# Editing a minibinder against an F420-dependent oxidoreductase

The target is an LLM class F420-dependent oxidoreductase from the Terrabacteria group.

Target sequence: MASKHADIRPFRFGIQASKASSQKEWTELAKTAESHGFNSLTMPDHFTDQLAPVPALMAAANATKNLRIGALVWDNDYKHPVVLAKELATLDLLSDGRLEIGIGAGWMATDYVQSGMQYDKPGVRIDRFLEGLEIIKRAMTGEKFSFSGKHYTITDYTATPMPVQRPCPPILIGGGGPRVLKLAAQLADIVGINPSLKDGVVNADTISEMSAEAVTEKVDLVKQTAGSRMSNIELNIRTFLVNIRDSAEEAINGTANMFKVAPDMVANSPFALMGPPAKIAEDLLARRERWGFSYVIVGGEDVNSFAPVIKILAGK

Starting binder sequence: SEKEFKEALQIAKDFLKKIGSPEAQKLADKLSAKIKEIEKKGEKVTADAVQKYGLKFLALVFKKSGF

Computed backbone of the complex, before any changes:
Amino acid sequence: MASKHADIRPFRFGIQASKASSQKEWTELAKTAESHGFNSLTMPDHFTDQLAPVPALMAAANATKNLRIGALVWDNDYKHPVVLAKELATLDLLSDGRLEIGIGAGWMATDYVQSGMQYDKPGVRIDRFLEGLEIIKRAMTGEKFSFSGKHYTITDYTATPMPVQRPCPPILIGGGGPRVLKLAAQLADIVGINPSLKDGVVNADTISEMSAEAVTEKVDLVKQTAGSRMSNIELNIRTFLVNIRDSAEEAINGTANMFKVAPDMVANSPFALMGPPAKIAEDLLARRERWGFSYVIVGGEDVNSFAPVIKILAGK
Amino acid sequence: SEKEFKEALQIAKDFLKKIGSPEAQKLADKLSAKIKEIEKKGEKVTADAVQKYGLKFLALVFKKSGF
Repeated sequence: MASKHADIRPFRFGIQASKASSQKEWTELAKTAESHGFNSLTMPDHFTDQLAPVPALMAAANATKNLRIGALVWDNDYKHPVVLAKELATLDLLSDGRLEIGIGAGWMATDYVQSGMQYDKPGVRIDRFLEGLEIIKRAMTGEKFSFSGKHYTITDYTATPMPVQRPCPPILIGGGGPRVLKLAAQLADIVGINPSLKDGVVNADTISEMSAEAVTEKVDLVKQTAGSRMSNIELNIRTFLVNIRDSAEEAINGTANMFKVAPDMVANSPFALMGPPAKIAEDLLARRERWGFSYVIVGGEDVNSFAPVIKILAGK
Repeated sequence: SEKEFKEALQIAKDFLKKIGSPEAQKLADKLSAKIKEIEKKGEKVTADAVQKYGLKFLALVFKKSGF
């Protein structure tokens, strides 16, 4: 079926959440997100203070009817791709087709060091990720396959179970650097635009990576690389600077002062949601027009405060 | 201005409390104490001091987020 809007996608909203102290707390978060009109619940994949994604996402799916689930994103290095593919197909089957496969090469060096996993150079990790993703995609078809790469060898393997979403659940790849953005534009159904973390460090340069100018360059790279494939890509952004309150001016100025930047940098940043719900809804409409962002994710801490924005934008 | 920098510190504290992790709460508590000290003693608040807390907040958010 042809796209309803060749140039404009309807909005989707998600939360990213990492932990809870009880089953009740976790499942109530999932139910609350769904009841507010969020389309997805996502999780990071780190060995830090969080729930493990596979079991936690299954719990969220079981507590809800339509909420989509996935990591934002699974680290390819933490599981052999055959192991991960089996878990992903099972998640999709048992959620009745609600899985989104967010996956990437990994970046959090402390996870690797503390677990005794080798932390290879970024280029090596990206090469390995590409092999892992191909193996996962071929496993999802259910056809017997072999793969002989630099990092993985698979021999006459037929994966089970089959996912509901065929030939594969949607694939999300996110990044901030040119190589990953090009790969996402070529391979993913959902492309996430993120700031680059040079050497894995947050500093004043990280703030400039969140500017409208930096994001425009990244989106242009994705569009240039995808070409006609761009119509098949949903653009995603995970927002980090969220201050939903009555005065947009106070929220913007306070945040700008917090980072020693001009207020216009904060006001125009696609990573920022500042002010009352009506103003934020207007900003999101403008950002979709400007860059194409239609899949917007906030932290789970904003599940209640962001709900009025979803209500304004419902059906648009 | 001095007023604007004090408000920025309060906003950073509010962001940290929303996260609610033990690490975020410890930083929010330190910031709460700093805000009270500024109010009681009239201490100067510089843009660099405010940015230091802002960057700590952003680092914590990225550490807890997936890319």

All structures and binding effects here are computational predictions, not experimental measurements.

1. What does D48W+S65Y do to the starting binder, the first baseline? The predicted effect is strongly negative. Binder D48, in helix 3, forms a salt bridge with target K260, while S65, in the terminal loop, hydrogen-bonds to target H46 and R238. With both replaced, the binder cannot be placed reliably. Lost polar contacts or added bulk could be responsible, but neither edit is tested alone. Both are dropped.

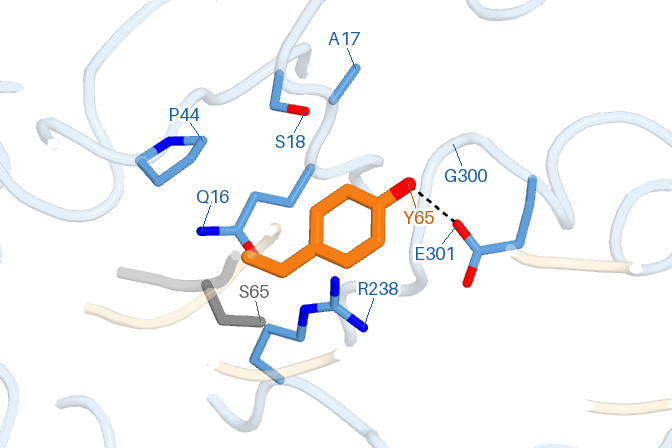
S65Y near target Q16, P44 and R238, with the old side chain gray, the new one orange and target residues blue. These views use one predicted model apiece and draw its polar contacts as dashes; a bond that most other predictions lack is treated as absent in the text.

2. How does V50A fare? It scores below the baseline. Valine at this helix 3 position rests against target M258, whereas alanine only grazes M258 and N257. The shorter side chain probably leaves the hydrophobic methionine less well covered, and V50 stays.

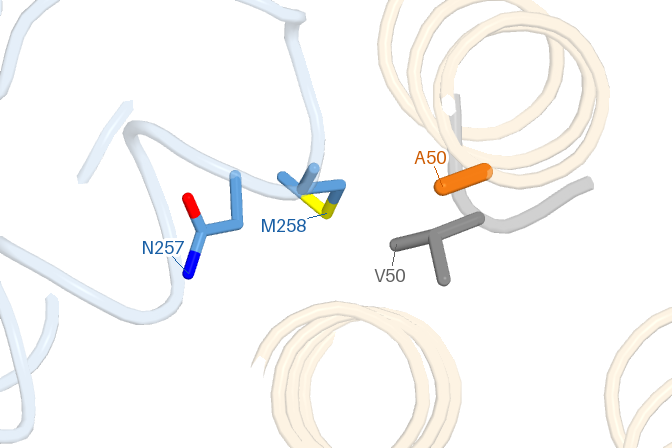
V50A beside target N257 and M258.

3. What follows from A12L+K30E? Predicted affinity increases, and the pair joins the baseline. Binder position 12, in helix 1, touches target M258 before and after, and leucine may cover it more fully. Position 30, in helix 2, has no steady target contact with either charge. The gain comes even though binder E23 now lies near the similarly charged target D49. Leucine is a plausible cause, but this step does not isolate it.

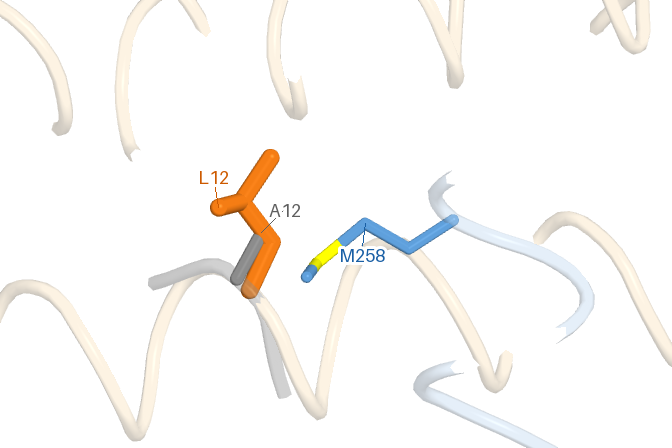
A12L next to target M258.

4. What happens with F15I? Predicted affinity is about unchanged. The helix 1 phenylalanine lies against target V242, N243 and M258, while isoleucine only brushes V242 and M258. Nearby shifts may compensate: binder I11 moves its contact from target G254 to M258, and binder K18 trades a hydrogen bond to the target V242 backbone for one to S305. The baseline keeps F15.

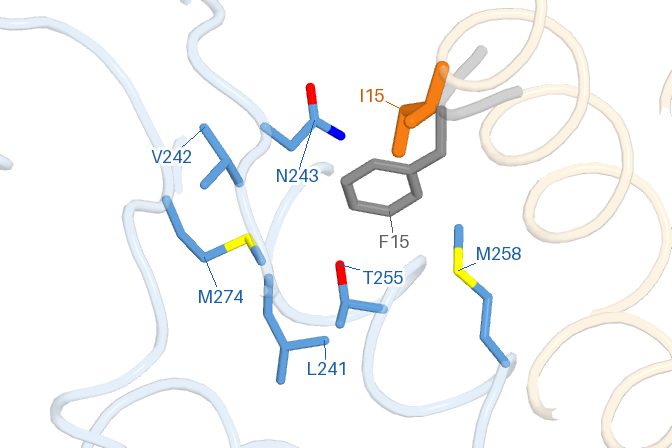
F15I among target V242, N243, T255 and M258.

5. Where does L12Q+Q51M leave the design? It scores far below the baseline and is discarded. Binder Q12 still touches target M258, but sets a polar amide against a hydrophobic side chain. In helix 3, binder M51 keeps the packing against target F259 and K260 but loses glutamine's hydrogen bond to the F259 backbone. Either mismatch, or both, could explain the drop.

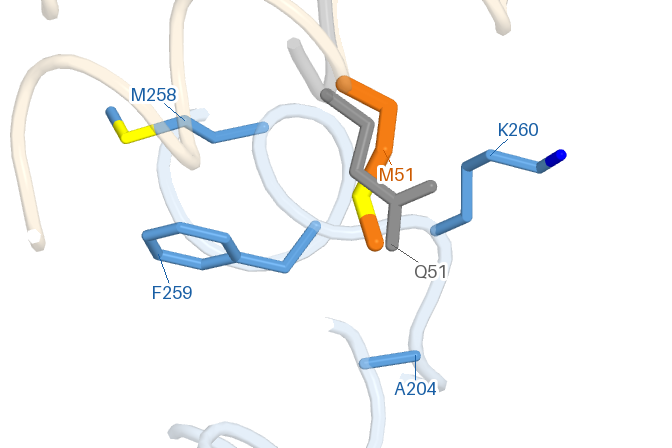
Q51M near target M258, F259 and K260.

6. What is the effect of I19K+F62Y? Predicted affinity decreases sharply, so neither edit is kept. Binder I19, in helix 1, hardly reaches target E301; lysine forms a salt bridge with it but also approaches the positive target R238. Binder F62, in helix 3, nestles among target P195, L197, V202, T206, M210 and F240. Tyrosine hydrogen-bonds to target N194 and the P195 backbone but leaves T206 and M210, and binder F67 loses target P195 and L197. Repulsion or disturbed packing may outweigh the new polar bonds.

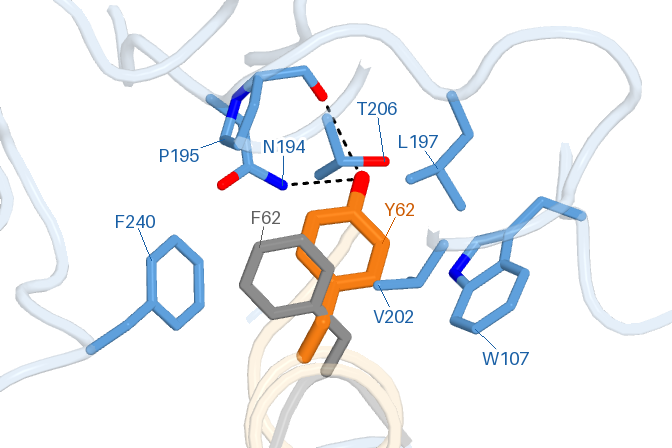
F62Y among target N194, P195, L197, V202 and F240.

7. How does the design respond to L58R? The predicted effect is strongly negative. This helix 3 leucine sits against target V202, M210 and F259, and with arginine no dependable binding arrangement emerges. A long, charged side chain is probably costly to bury among such hydrophobic neighbors. L58 stays.

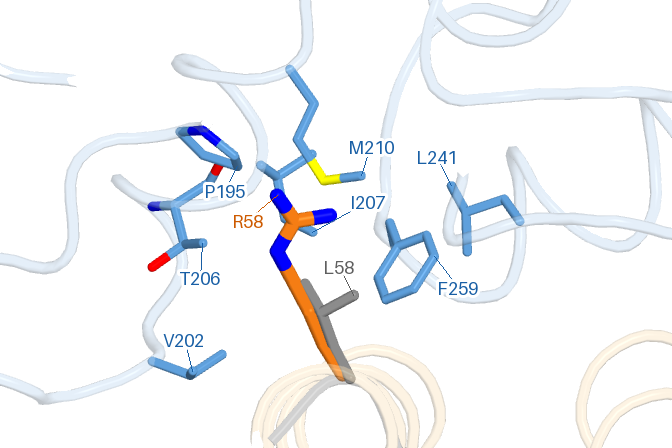
L58R laid onto the earlier design's pose, near target V202, I207, M210 and F259.

8. What does V61I bring? It scores level with the baseline and is not adopted. Both side chains reach from helix 3 to target F240, so the extra carbon seems to fit without adding anything useful.

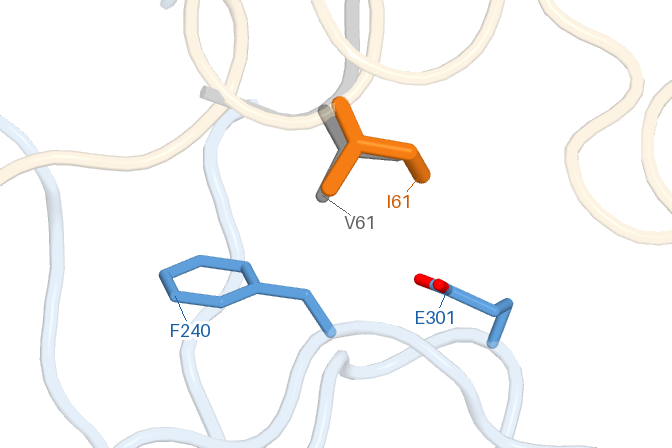
V61I beside target F240 and E301.

9. How does G66Y compare? The predicted effect is roughly neutral. In the binder's terminal loop, glycine makes a backbone-to-backbone hydrogen bond with target L72. Tyrosine instead contacts target W107, N194, P195 and L197, with hydrogen bonds to W107 and P195. Meanwhile, binder F67 leaves target P195, L197 and F240 for L72 and V73. One ring largely takes over from another, which may explain the even result. G66 remains.

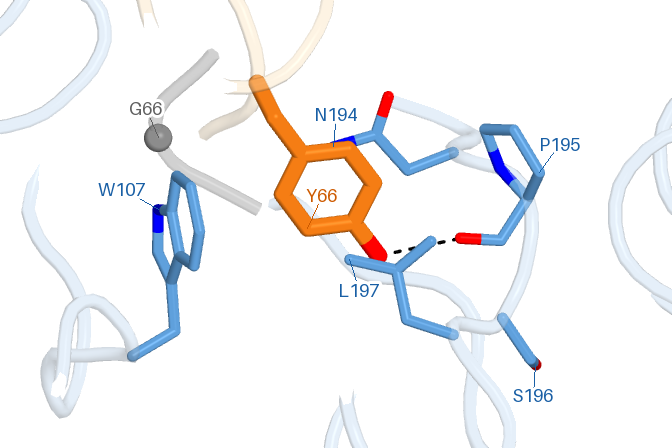
G66Y near target W107, N194, P195 and L197, with the old binder laid onto the new pose.

10. What comes of F15Y? The predicted effect is positive, and the edit enters the baseline. The ring still lies against target N243 and M258, gives up V242, and gains a hydrogen bond to target T255. Since isoleucine makes little difference here, the benefit probably comes from the hydroxyl finding a partner more than from bulk.

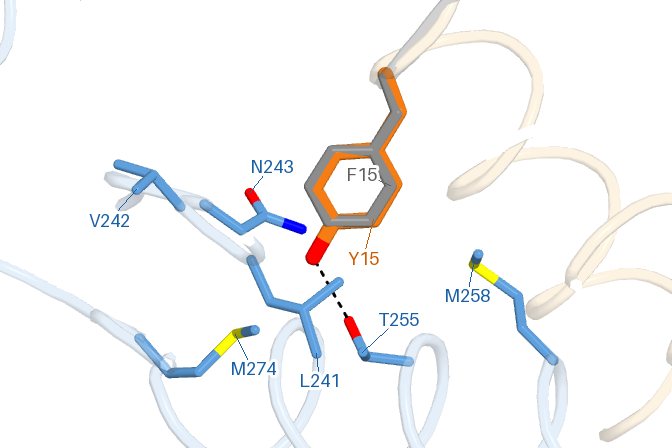
F15Y among target V242, N243, T255 and M258.

11. What does S65I change? Predicted affinity holds about steady, and serine is retained. The binder loop exchanges a backbone hydrogen bond to target H46 for one to Q16, and isoleucine leans on target R238 and F240. Binder G66, however, loses its bond to target L72, so gains and losses may cancel. This tolerance suggests that losing serine does not by itself explain step 1.

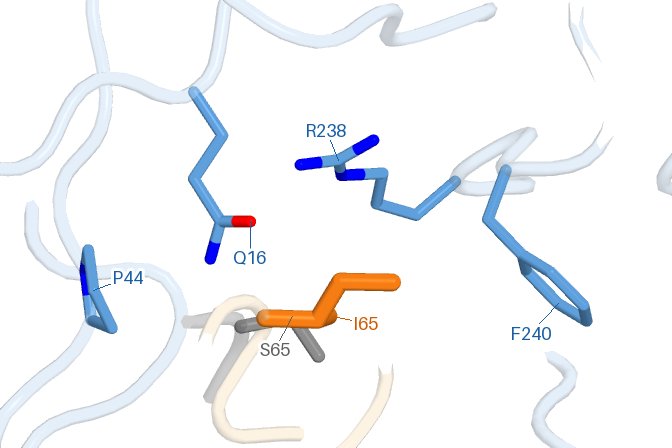
S65I near target Q16, P44, R238 and F240.

12. How does F5S+A28L turn out? The pair scores above the baseline and is carried forward. Neither position, in helices 1 and 2 respectively, has a steady target contact before or after, although F5 touches target N257 in the starting design. Elsewhere, binder Y15 gains packing against target T255, and binder K63 loses target T48. These contacts do not clearly explain the gain, and neither edit can be credited alone.

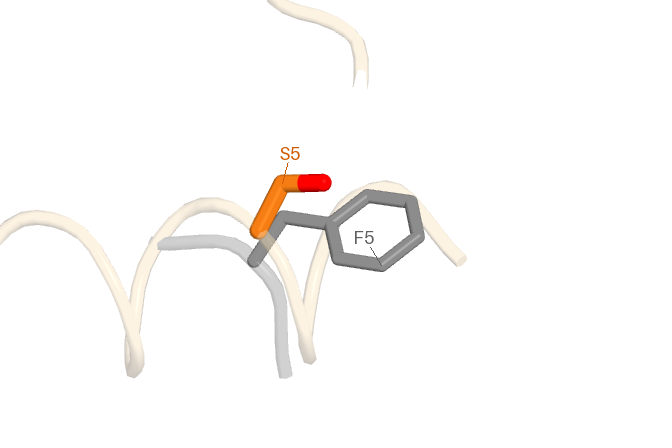
F5S, with no target residue close enough to be drawn.

13. What results from K64T? The predicted effect is negligible, so K64 stays. At the end of helix 3, lysine only skims target Q16, S18 and P44, and threonine likewise skims S18 and P44. Neither side chain appears to contribute much to the interface.

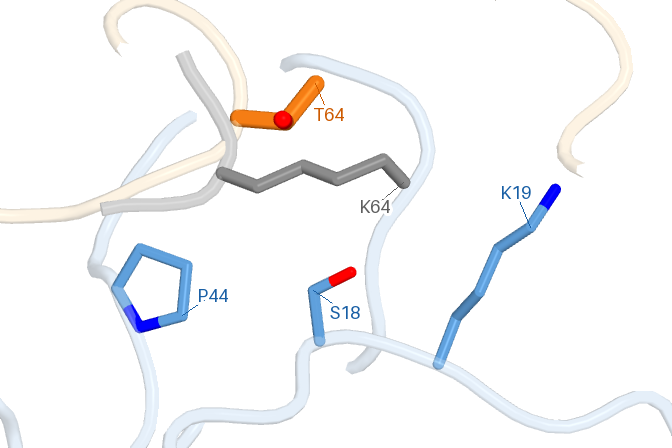
K64T near target S18, K19 and P44.

14. What does L55I+V61F do? Predicted affinity decreases, and both helix 3 edits are dropped. Binder L55 spans target N203, A204, I207 and F259, but isoleucine, which branches closer to the backbone, keeps only N203. Binder F61 retains target F240 and adds R238. Thinner packing at position 55 is a plausible cause, though the larger ring at 61 may also carry a cost.

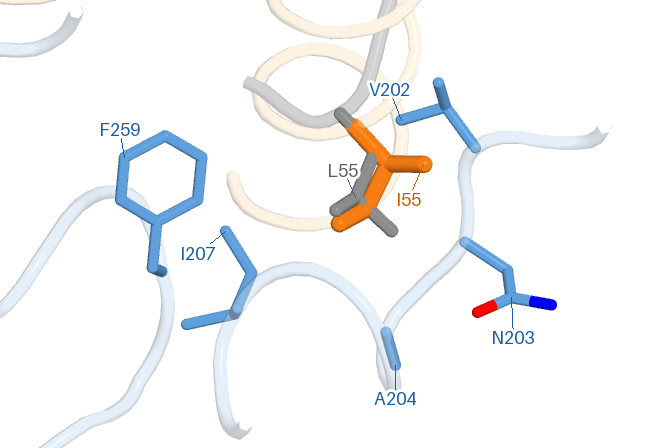
L55I among target N203, A204, I207 and F259.

The best design overall carries F5S+A12L+F15Y+A28L+K30E. It scores far above the starting binder, and its interface is predicted with confidence.

Final binder sequence: SEKESKEALQILKDYLKKIGSPEAQKLLDELSAKIKEIEKKGEKVTADAVQKYGLKFLALVFKKSGF

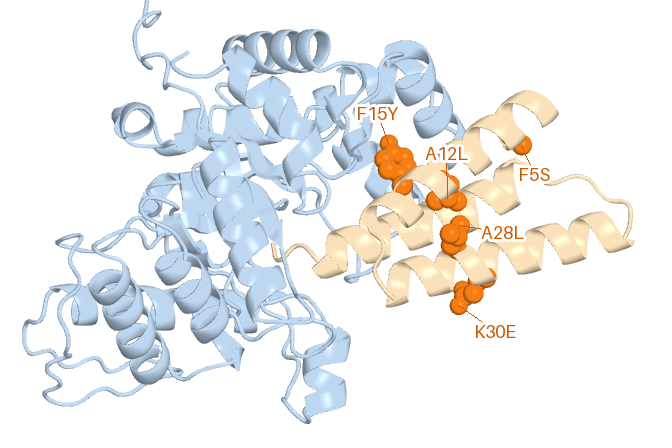
The whole final complex, with the target pale blue, the binder pale orange and side chains that differ from the start as orange spheres.

Against this target, the predictions favor hydrophobic packing in two areas. Binder A8, L12, Y15, V50 and F57 surround target M258, and valine is preferred to alanine at position 50. Binder L55, L58, V61, F62 and F67 cover the surface formed by target P195, L197, V202, I207, M210, F240 and F259. Leucine is strongly favored over arginine at 58, while the preference for leucine at 55 and phenylalanine at 62 rests on paired edits.

Around this core, the predictions favor polar groups that reach a partner while preserving the packing. The clearest case is binder Y15 with target T255. The best design also keeps binder Q51 bonded to the target F259 backbone, and has salt bridges from binder D14, K18, E23, D48 and K63 to target R245, D302, K19, K260 and D49, respectively, though none is tested alone.

The predictions argue against putting charge into the hydrophobic core or trimming the cover that binder V50 gives target M258. Less certainly, they disfavor a polar residue at binder position 12, losing the amide at 51, and large rings at 48 or 65. The single edits tried at 61, 64, 65 and 66 are tolerated without a gain, so a new contact is best judged together with whatever it displaces.